The target was a porin from Enterobacteriaceae.

Target sequence: KSSIYSTKPNKTQNFEAVLQYQFDFGLRPSIGYSYSKALDVAGYKDSDRLNYIEIGTWYYFNKNMNVYTAYQINLLDKSDYVLAHGLNTDDQLAVGIVYQF

Starting nanobody (VHH), numbered sequentially along the chain: QVQLVESGGGMVQPGGSLRLSCAASGFAIIQYHMSWVRRAPGKGPEWVSTIRALFGGTSYAESVEGRFTISRDNAKNTLYLQMNSLKPEDTALYYCAKAPDPYYHYEYDYWGQGTQVTVSS

All structures and binding effects described here came from computation, not measurement.

The first step was Ala99Gly in the binder's CDR3, where the alanine had no lasting contact with the target. The prediction made this a non-event for binding. Glycine made no steady contact either, so the missing methyl group apparently mattered little. The starting design remained the baseline, the best design so far and the parent of the next variant.

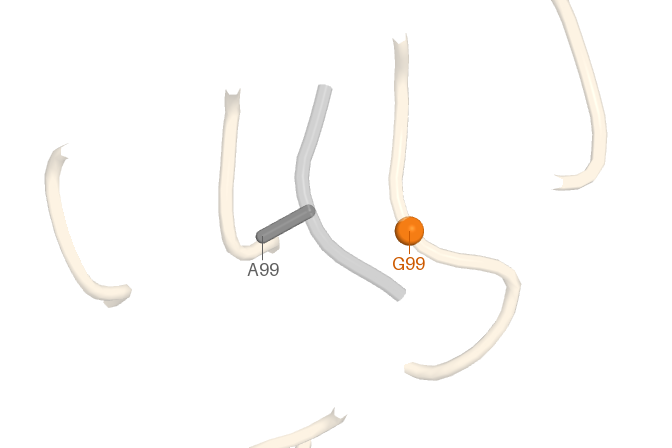
Ala99Gly is shown with the old side chain in gray and the new residue in orange; target residues, blue in close-ups, were too distant to draw here. Dashes in these pictures mark polar contacts in a single prediction; a bond that most other predictions lack is treated as absent in the text.

Next came Gly26Tyr in CDR1, where the glycine grazed target Gln100. The variant's predicted engagement with the target remained steady. The new ring rested against target Phe101, but this contact at the end of the target chain seemed to add little, and the mutation was not kept.

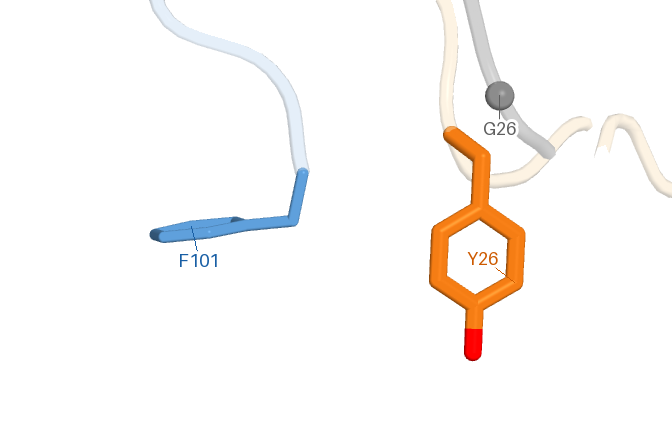
Gly26Tyr is shown beside target Phe101.

Tyr104Arg replaced a CDR3 ring that lay against target Val18. The binder bearing it was predicted to stick about as well as the baseline. Arginine only brushed target Glu16, forming no salt bridge despite the opposite charges. The ring's contact therefore looked dispensable, although the baseline retained it.

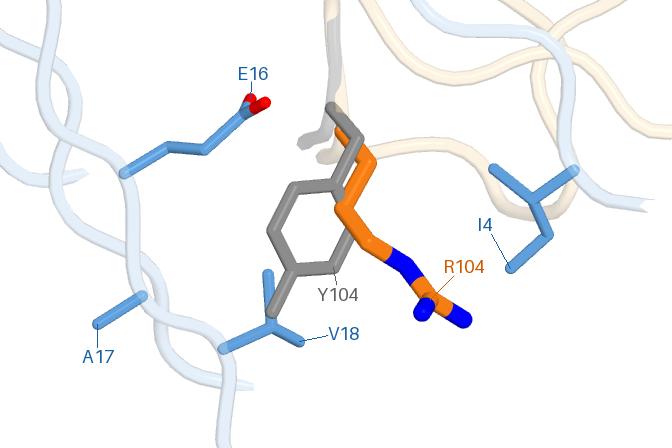
Tyr104Arg is shown with target Ile4, Glu16, Ala17 and Val18.

Asp101Ala removed a CDR3 carboxylate that just reached target Gln20. With it, the binder was expected to bind much as before. Alanine had no stable partner, and the binder shifted: its Thr58 gained a hydrogen bond to target Arg49, while its Tyr103 and His105 backbone lost theirs to target Ser30 and Glu16, respectively. These changes may have cancelled out, and Asp101 stayed.

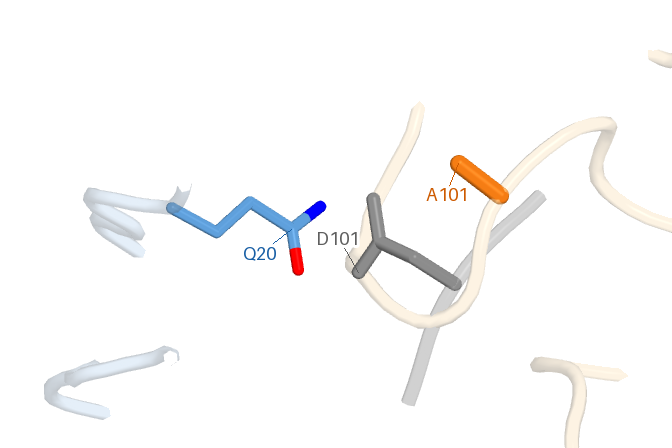
Asp101Ala is shown near target Gln20.

Pro102Asp changed a CDR3 proline that sat against target Trp58. Set against the baseline, the variant was a roughly equivalent binder in the prediction and was not adopted. Aspartate found no steady contact, and the binder moved, parting its Ala28 from target Val98 and its Tyr103 from target Ser30. The contacts did not explain why these losses cost so little.

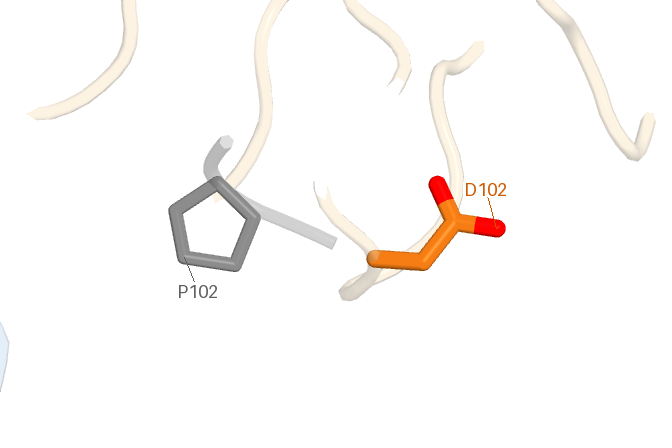
Pro102Asp is shown with the old binder laid onto the new pose and no target residue near enough to draw.

Phe55Trp enlarged a CDR2 ring nestled among target Glu54, Ala70, Gln72, Gln92, Leu93 and Ala94. Predicted binding went far down against the baseline. The variant could not be placed reliably on the target and was discarded. The larger indole may have been too bulky for a site that accommodated a phenyl ring.

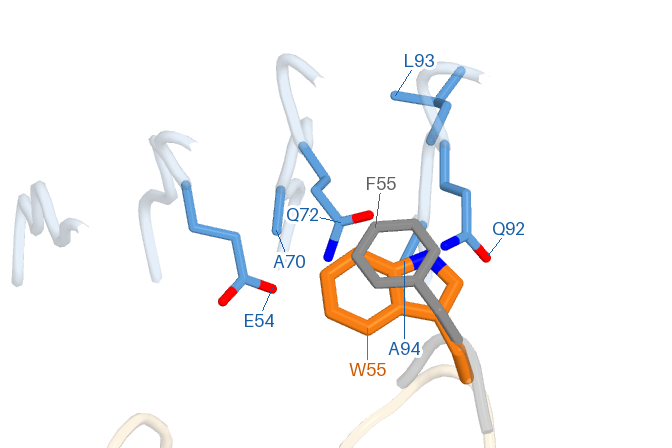
Phe55Trp is shown with target Glu54, Ala70, Gln72, Gln92, Leu93 and Ala94.

Arg52His, also in CDR2, replaced an arginine that leaned on target Tyr52. The computed result was a gain for binding, and the variant became the baseline. Histidine kept that packing and added a hydrogen bond to the same tyrosine. Elsewhere, binder Tyr108 gained a hydrogen bond to the backbone of target Thr7, and binder Tyr110 met target Ser2. The compact polar ring plausibly fitted this spot better than the long, flexible arginine.

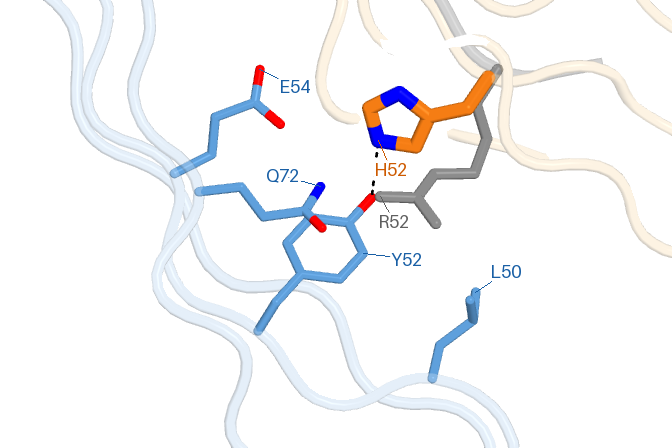
Arg52His is shown with target Leu50, Tyr52, Glu54 and Gln72.

Tyr104His altered a CDR3 ring that now rested on target Glu16 and Val18. Modelled engagement held about level, and the baseline was unchanged. Histidine only skimmed both residues. Binder Val37 gained contact with target Thr7, while binder Tyr106 lost a backbone hydrogen bond to target Ser6. Close packing at position 104 again seemed optional.

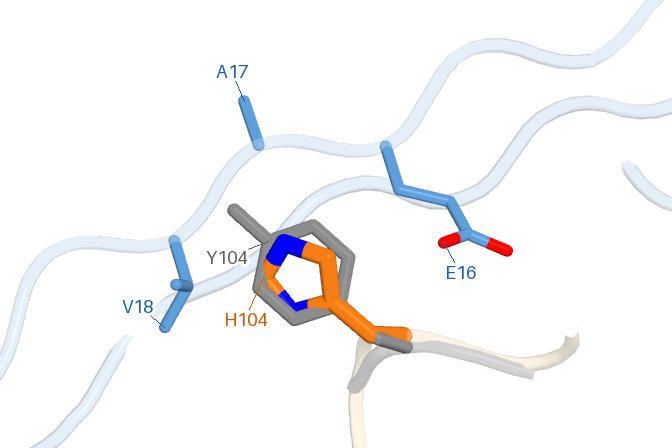
Tyr104His is shown with target Glu16, Ala17 and Val18.

Phe55Leu put a smaller, aliphatic side chain in place of the CDR2 ring that covered target Ala70, Ala94 and their neighbours. This binder was predicted to stick far worse than the baseline and was dropped. No dependable bound arrangement emerged. Together with the tryptophan result, this suggested that the site needed phenylalanine's size and flat shape as well as its hydrophobicity.

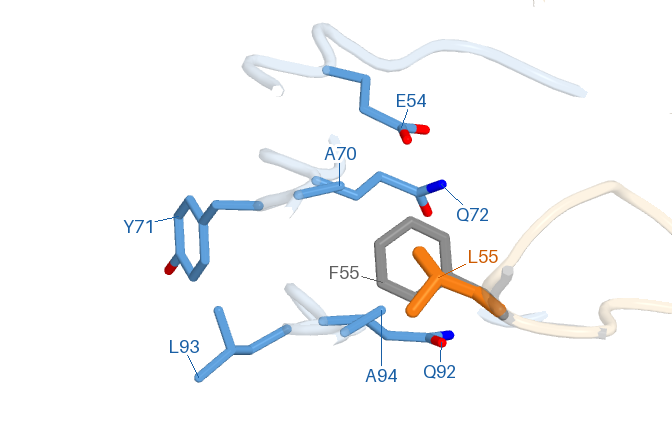
Phe55Leu is shown with target Glu54, Ala70 to Gln72, and Gln92 to Ala94.

Leu54Pro changed the adjacent CDR2 residue, which lay against target Trp58 and Tyr68. With proline, the binder was expected to bind far less avidly, so leucine stayed. The variant's position on the target was uncertain. Proline may have removed the hydrophobic reach to those rings, or its constrained backbone may have distorted the loop carrying binder Phe55.

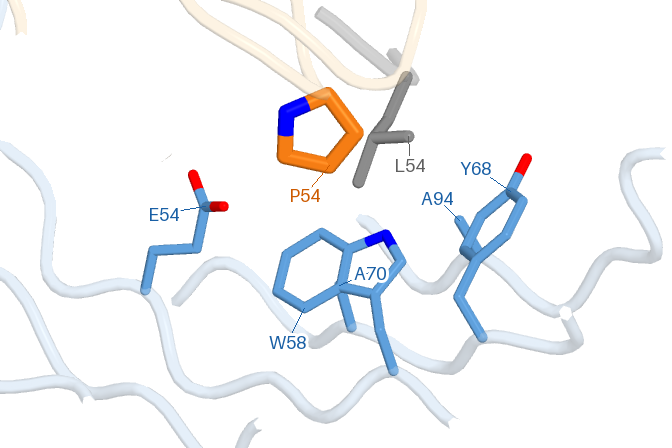
Leu54Pro is shown with target Glu54, Trp58, Tyr68, Ala70 and Ala94.

Glu107Val replaced a CDR3 glutamate in light contact with target Tyr5 and Ser6. The variant was computed to be about the baseline's equal and was not carried forward. Valine likewise only grazed those residues, along with target Ile4. Binder Trp111 picked up packing and a backbone hydrogen bond with target Lys1, but a chain end may have been too mobile to offer much.

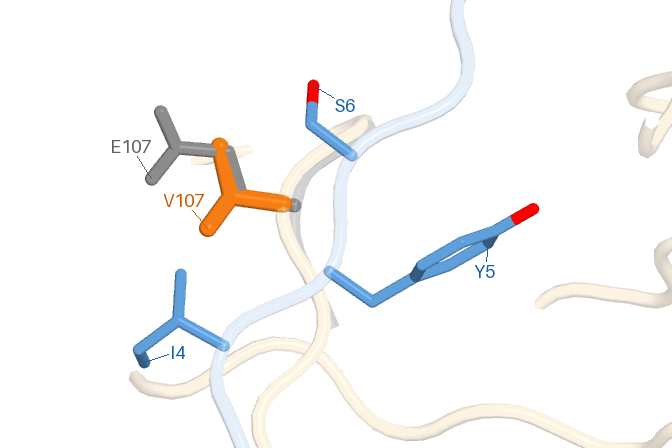
Glu107Val is shown with target Ile4, Tyr5 and Ser6.

Pro102Glu returned to the CDR3 proline resting on target Trp58. Predicted binding was essentially flat, and the baseline stood. Unlike the shorter aspartate, glutamate kept the tryptophan contact and reached target Arg28 to form a salt bridge. Binder Val37 also met target Thr7, while binder Ala28 left target Val98. The cost of stripping water from the charges may have offset the bridge.

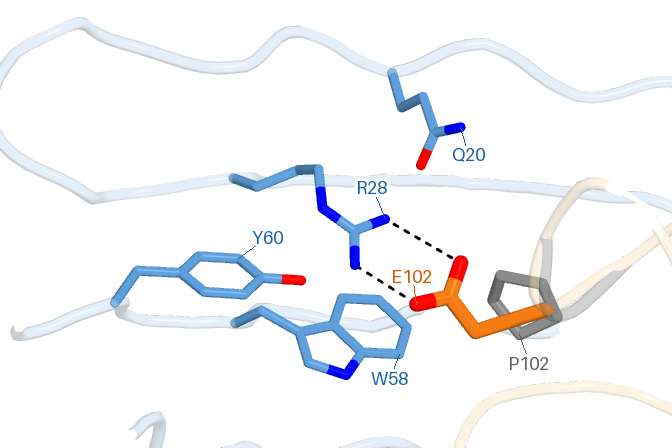
Pro102Glu is shown with target Gln20, Arg28, Trp58 and Tyr60.

The next step combined His52Arg and Gly57Ile in CDR2 with Ala99Ser in CDR3. The histidine had packed against and hydrogen-bonded to target Tyr52, while the other two had no regular partners. As predicted binding went, the combination was a non-event, and none of it was kept.

Binder Arg52 formed a salt bridge with target Glu16 and hydrogen bonds to target Ser34 and Tyr52. The isoleucine lay on target Leu50 and Tyr52, and the serine stayed unengaged. However, the binder shifted, and its Tyr106 and Tyr108 lost backbone hydrogen bonds to target Ser6 and Tyr5, along with packing on target Pro9. Gains in CDR2 may thus have been paid for in CDR3.

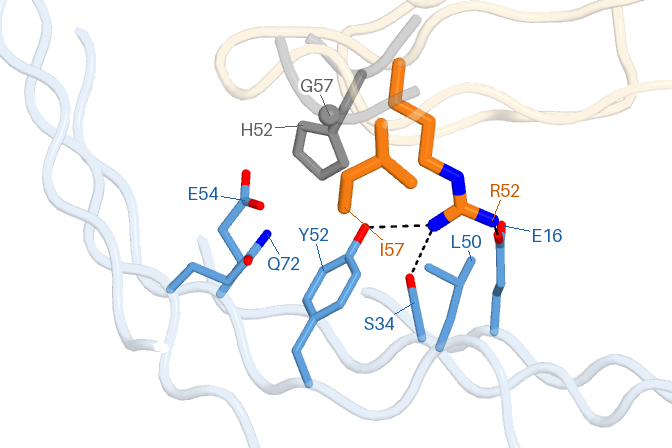
His52Arg and Gly57Ile are shown with target Glu16, Ser34, Leu50, Tyr52, Glu54 and Gln72.

Gln31Trp, His52Arg and Leu54Tyr were then made together. In CDR1, Gln31 had hydrogen-bonded to target Asn66 and touched target Val98; the histidine had held target Tyr52, and the leucine target Trp58 and Tyr68. Predicted engagement faded sharply, and the set was rejected with no trustworthy complex to inspect. Since arginine had been tolerated at position 52, crowding by one or both new aromatics was the likelier cause, though neither was tested alone.

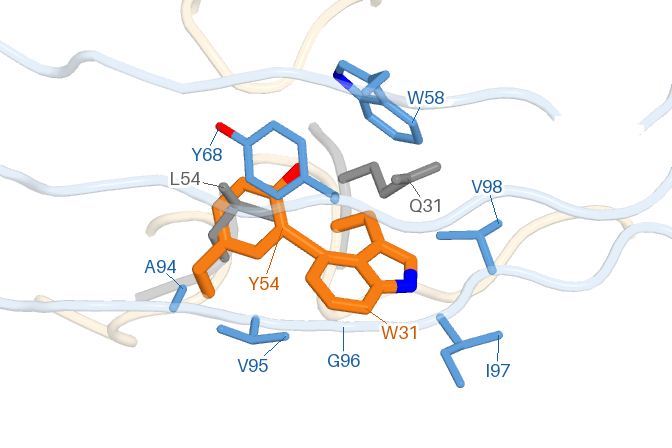
Gln31Trp and Leu54Tyr are shown with target Trp58, Tyr68, and Ala94 to Val98.

Another step joined Phe55Leu, Asp101Thr and Tyr104Trp. The phenylalanine had occupied the patch around target Ala70 and Ala94, the aspartate had brushed target Val18 and Gln20, and the tyrosine had rested on target Glu16 and Val18. This binder was modelled as sticking much worse than the baseline and was set aside. It had no convincing placement on the target. Phe55Leu had done the same alone and was probably sufficient explanation.

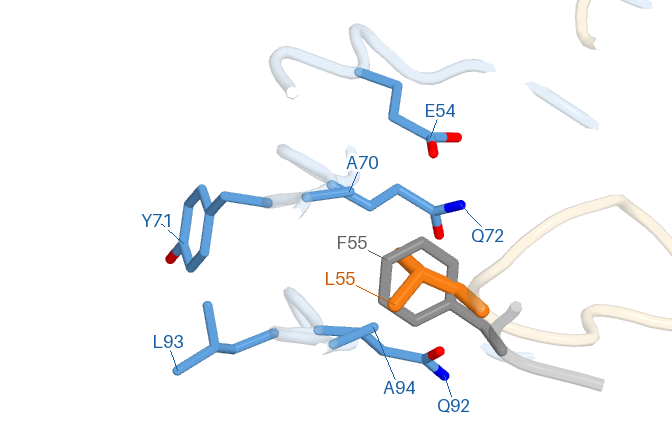
Phe55Leu is shown among target Glu54, Ala70 to Gln72, and Gln92 to Ala94.

Gly57Thr added a side chain at a CDR2 position that had no persistent target contact. With it, the binder was expected to bind more avidly, and this became the baseline. Threonine hydrogen-bonded to target Gln92, part of the patch holding binder Phe55. In the framework, Val37 met target Thr7 and Glu62 hydrogen-bonded to target His85, while CDR1 Ala28 lost contact with target Val98. The short polar side chain plausibly secured the edge of that patch without displacing the binder.

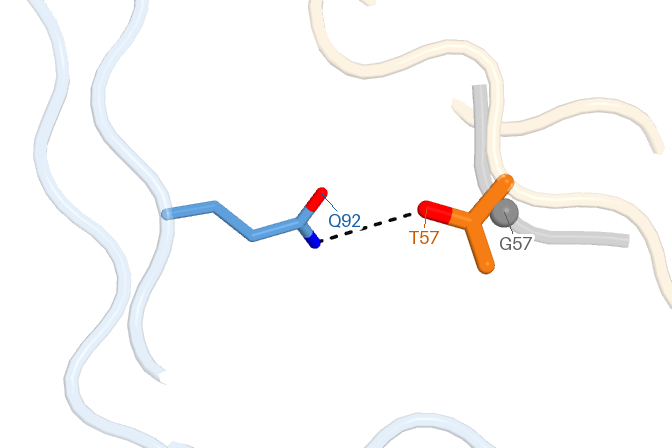
Gly57Thr is shown beside target Gln92.

Thr58Pro in CDR2 came together with Pro100Ile and Pro102Gly in CDR3. Of the old residues, only Pro102 had a steady partner, target Trp58. Set against the baseline, the variant was a stronger predicted binder, and all three mutations were carried forward.

Binder Ile100 packed against target Ile4, the glycine just reached target Glu54, and the new proline made no lasting contact. Binder Gln31 moved its hydrogen bond from target Asn66 to Tyr60, binder His52 gained one to target Glu54, and binder Tyr104 met target Ala17. Binder His52 and His105 both lost packing on target Leu50. The new hydrophobic pairing, or a CDR3 freed of two prolines, may have helped, but no mutation could be credited alone.

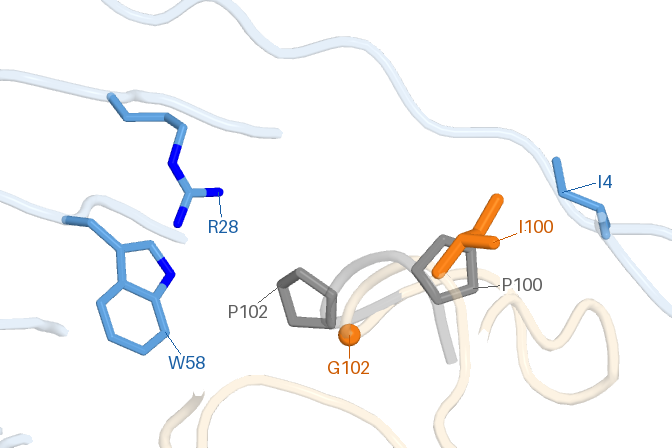
Pro102Gly and Pro100Ile are shown with target Ile4, Arg28 and Trp58.

Phe55Arg, Tyr104Leu and Glu107Asp followed. The phenylalanine's patch now included target Tyr71, the tyrosine lay along target Glu16, Ala17 and Val18, and the glutamate hydrogen-bonded to target Ser6. Computed binding fell far below the baseline, which was retained. No bound orientation could be trusted. Placing a charge over the target's small hydrophobic residues at the Phe55 site was the leading suspect, given that position's intolerance of other changes, but the accompanying mutations may have contributed.

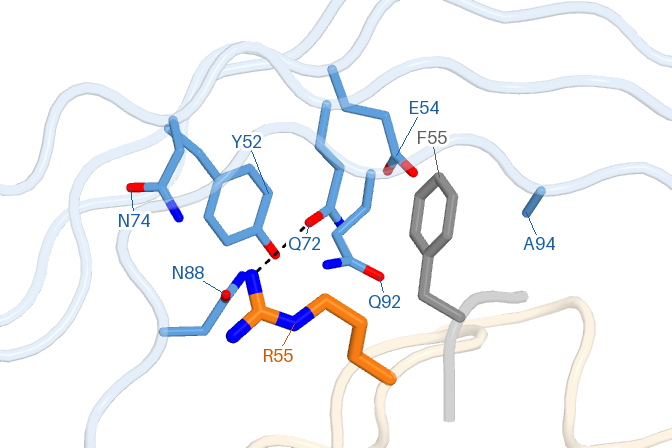
Phe55Arg is shown with target Tyr52, Glu54, Gln72, Asn74, Asn88, Gln92 and Ala94.

Asp101Glu, Tyr103Ser and Tyr104Leu were combined in CDR3. The aspartate had skimmed target Val18 and Gln20. Binder Tyr103 had spanned target Val18, Ser30, Gly32 and Glu54, hydrogen-bonding to the serine, and binder Tyr104 had covered target Glu16 to Val18. The prediction was a loss for binding, and the set was not kept.

The glutamate gained a hydrogen bond to target Gln20, but the new serine retained only target Val18 and the leucine only target Glu16. Framework Pro45 and Trp47 lost packing on target Tyr5 and Lys8, respectively, and binder Glu107 lost its bond to target Ser6. Because positions 101 and 104 had tolerated other single changes, removal of the Tyr103 ring was the most plausible cause, though it was not isolated.

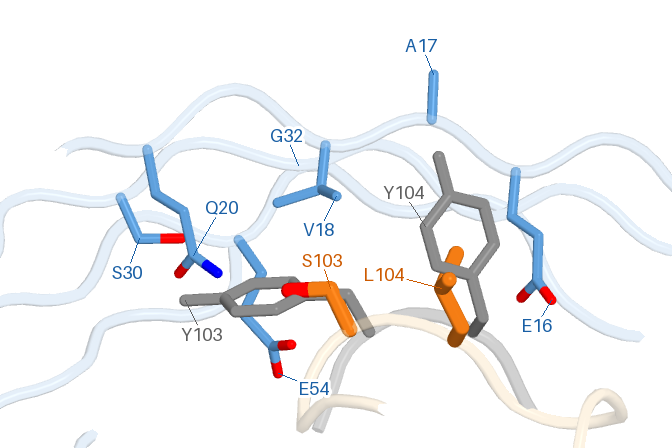
Tyr103Ser and Tyr104Leu are shown with target Glu16 to Val18, Gln20, Ser30, Gly32 and Glu54.

The best design overall carried Arg52His, Gly57Thr, Thr58Pro, Pro100Ile and Pro102Gly. It had a confidently modelled interface and was predicted to bind far better than the starting nanobody.

Final sequence: QVQLVESGGGMVQPGGSLRLSCAASGFAIIQYHMSWVRRAPGKGPEWVSTIHALFGTPSYAESVEGRFTISRDNAKNTLYLQMNSLKPEDTALYYCAKAIDGYYHYEYDYWGQGTQVTVSS

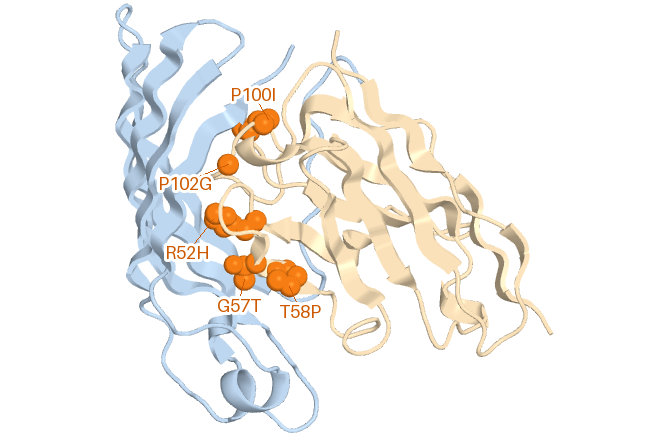
The final complex is shown with the target in pale blue, the binder in pale orange and the side chains that differ from the start as orange spheres.

Against this porin, the predictions favored a hydrophobic CDR2 anchor with compact polar residues beside it. Binder Phe55 covered the patch around target Ala70 and Ala94, and binder Leu54 lay against target Trp58 and Tyr68. Histidine at 52 and threonine at 57 each helped individually, and ended up hydrogen-bonded to target Glu54 and Gln92. In CDR3, the favored design kept a tyrosine at 103 over target Ser30 and Gly32, hydrogen bonds from His105 to target Glu16, and backbone pairing of Tyr106 and Tyr108 with target Thr7 and Tyr5, although those last three binder positions were never varied. Binder Pro58, Ile100 and Gly102 were supported only as a set.

The predictions argued against replacing binder Phe55 with anything larger, aliphatic or probably charged, and against proline at 54. Less directly, they disfavored bulky aromatics at 31 and 54 together and a small residue at 103. The single changes tried at binder positions 26, 99, 101, 102, 104 and 107 made little difference, even when they added packing or a salt bridge.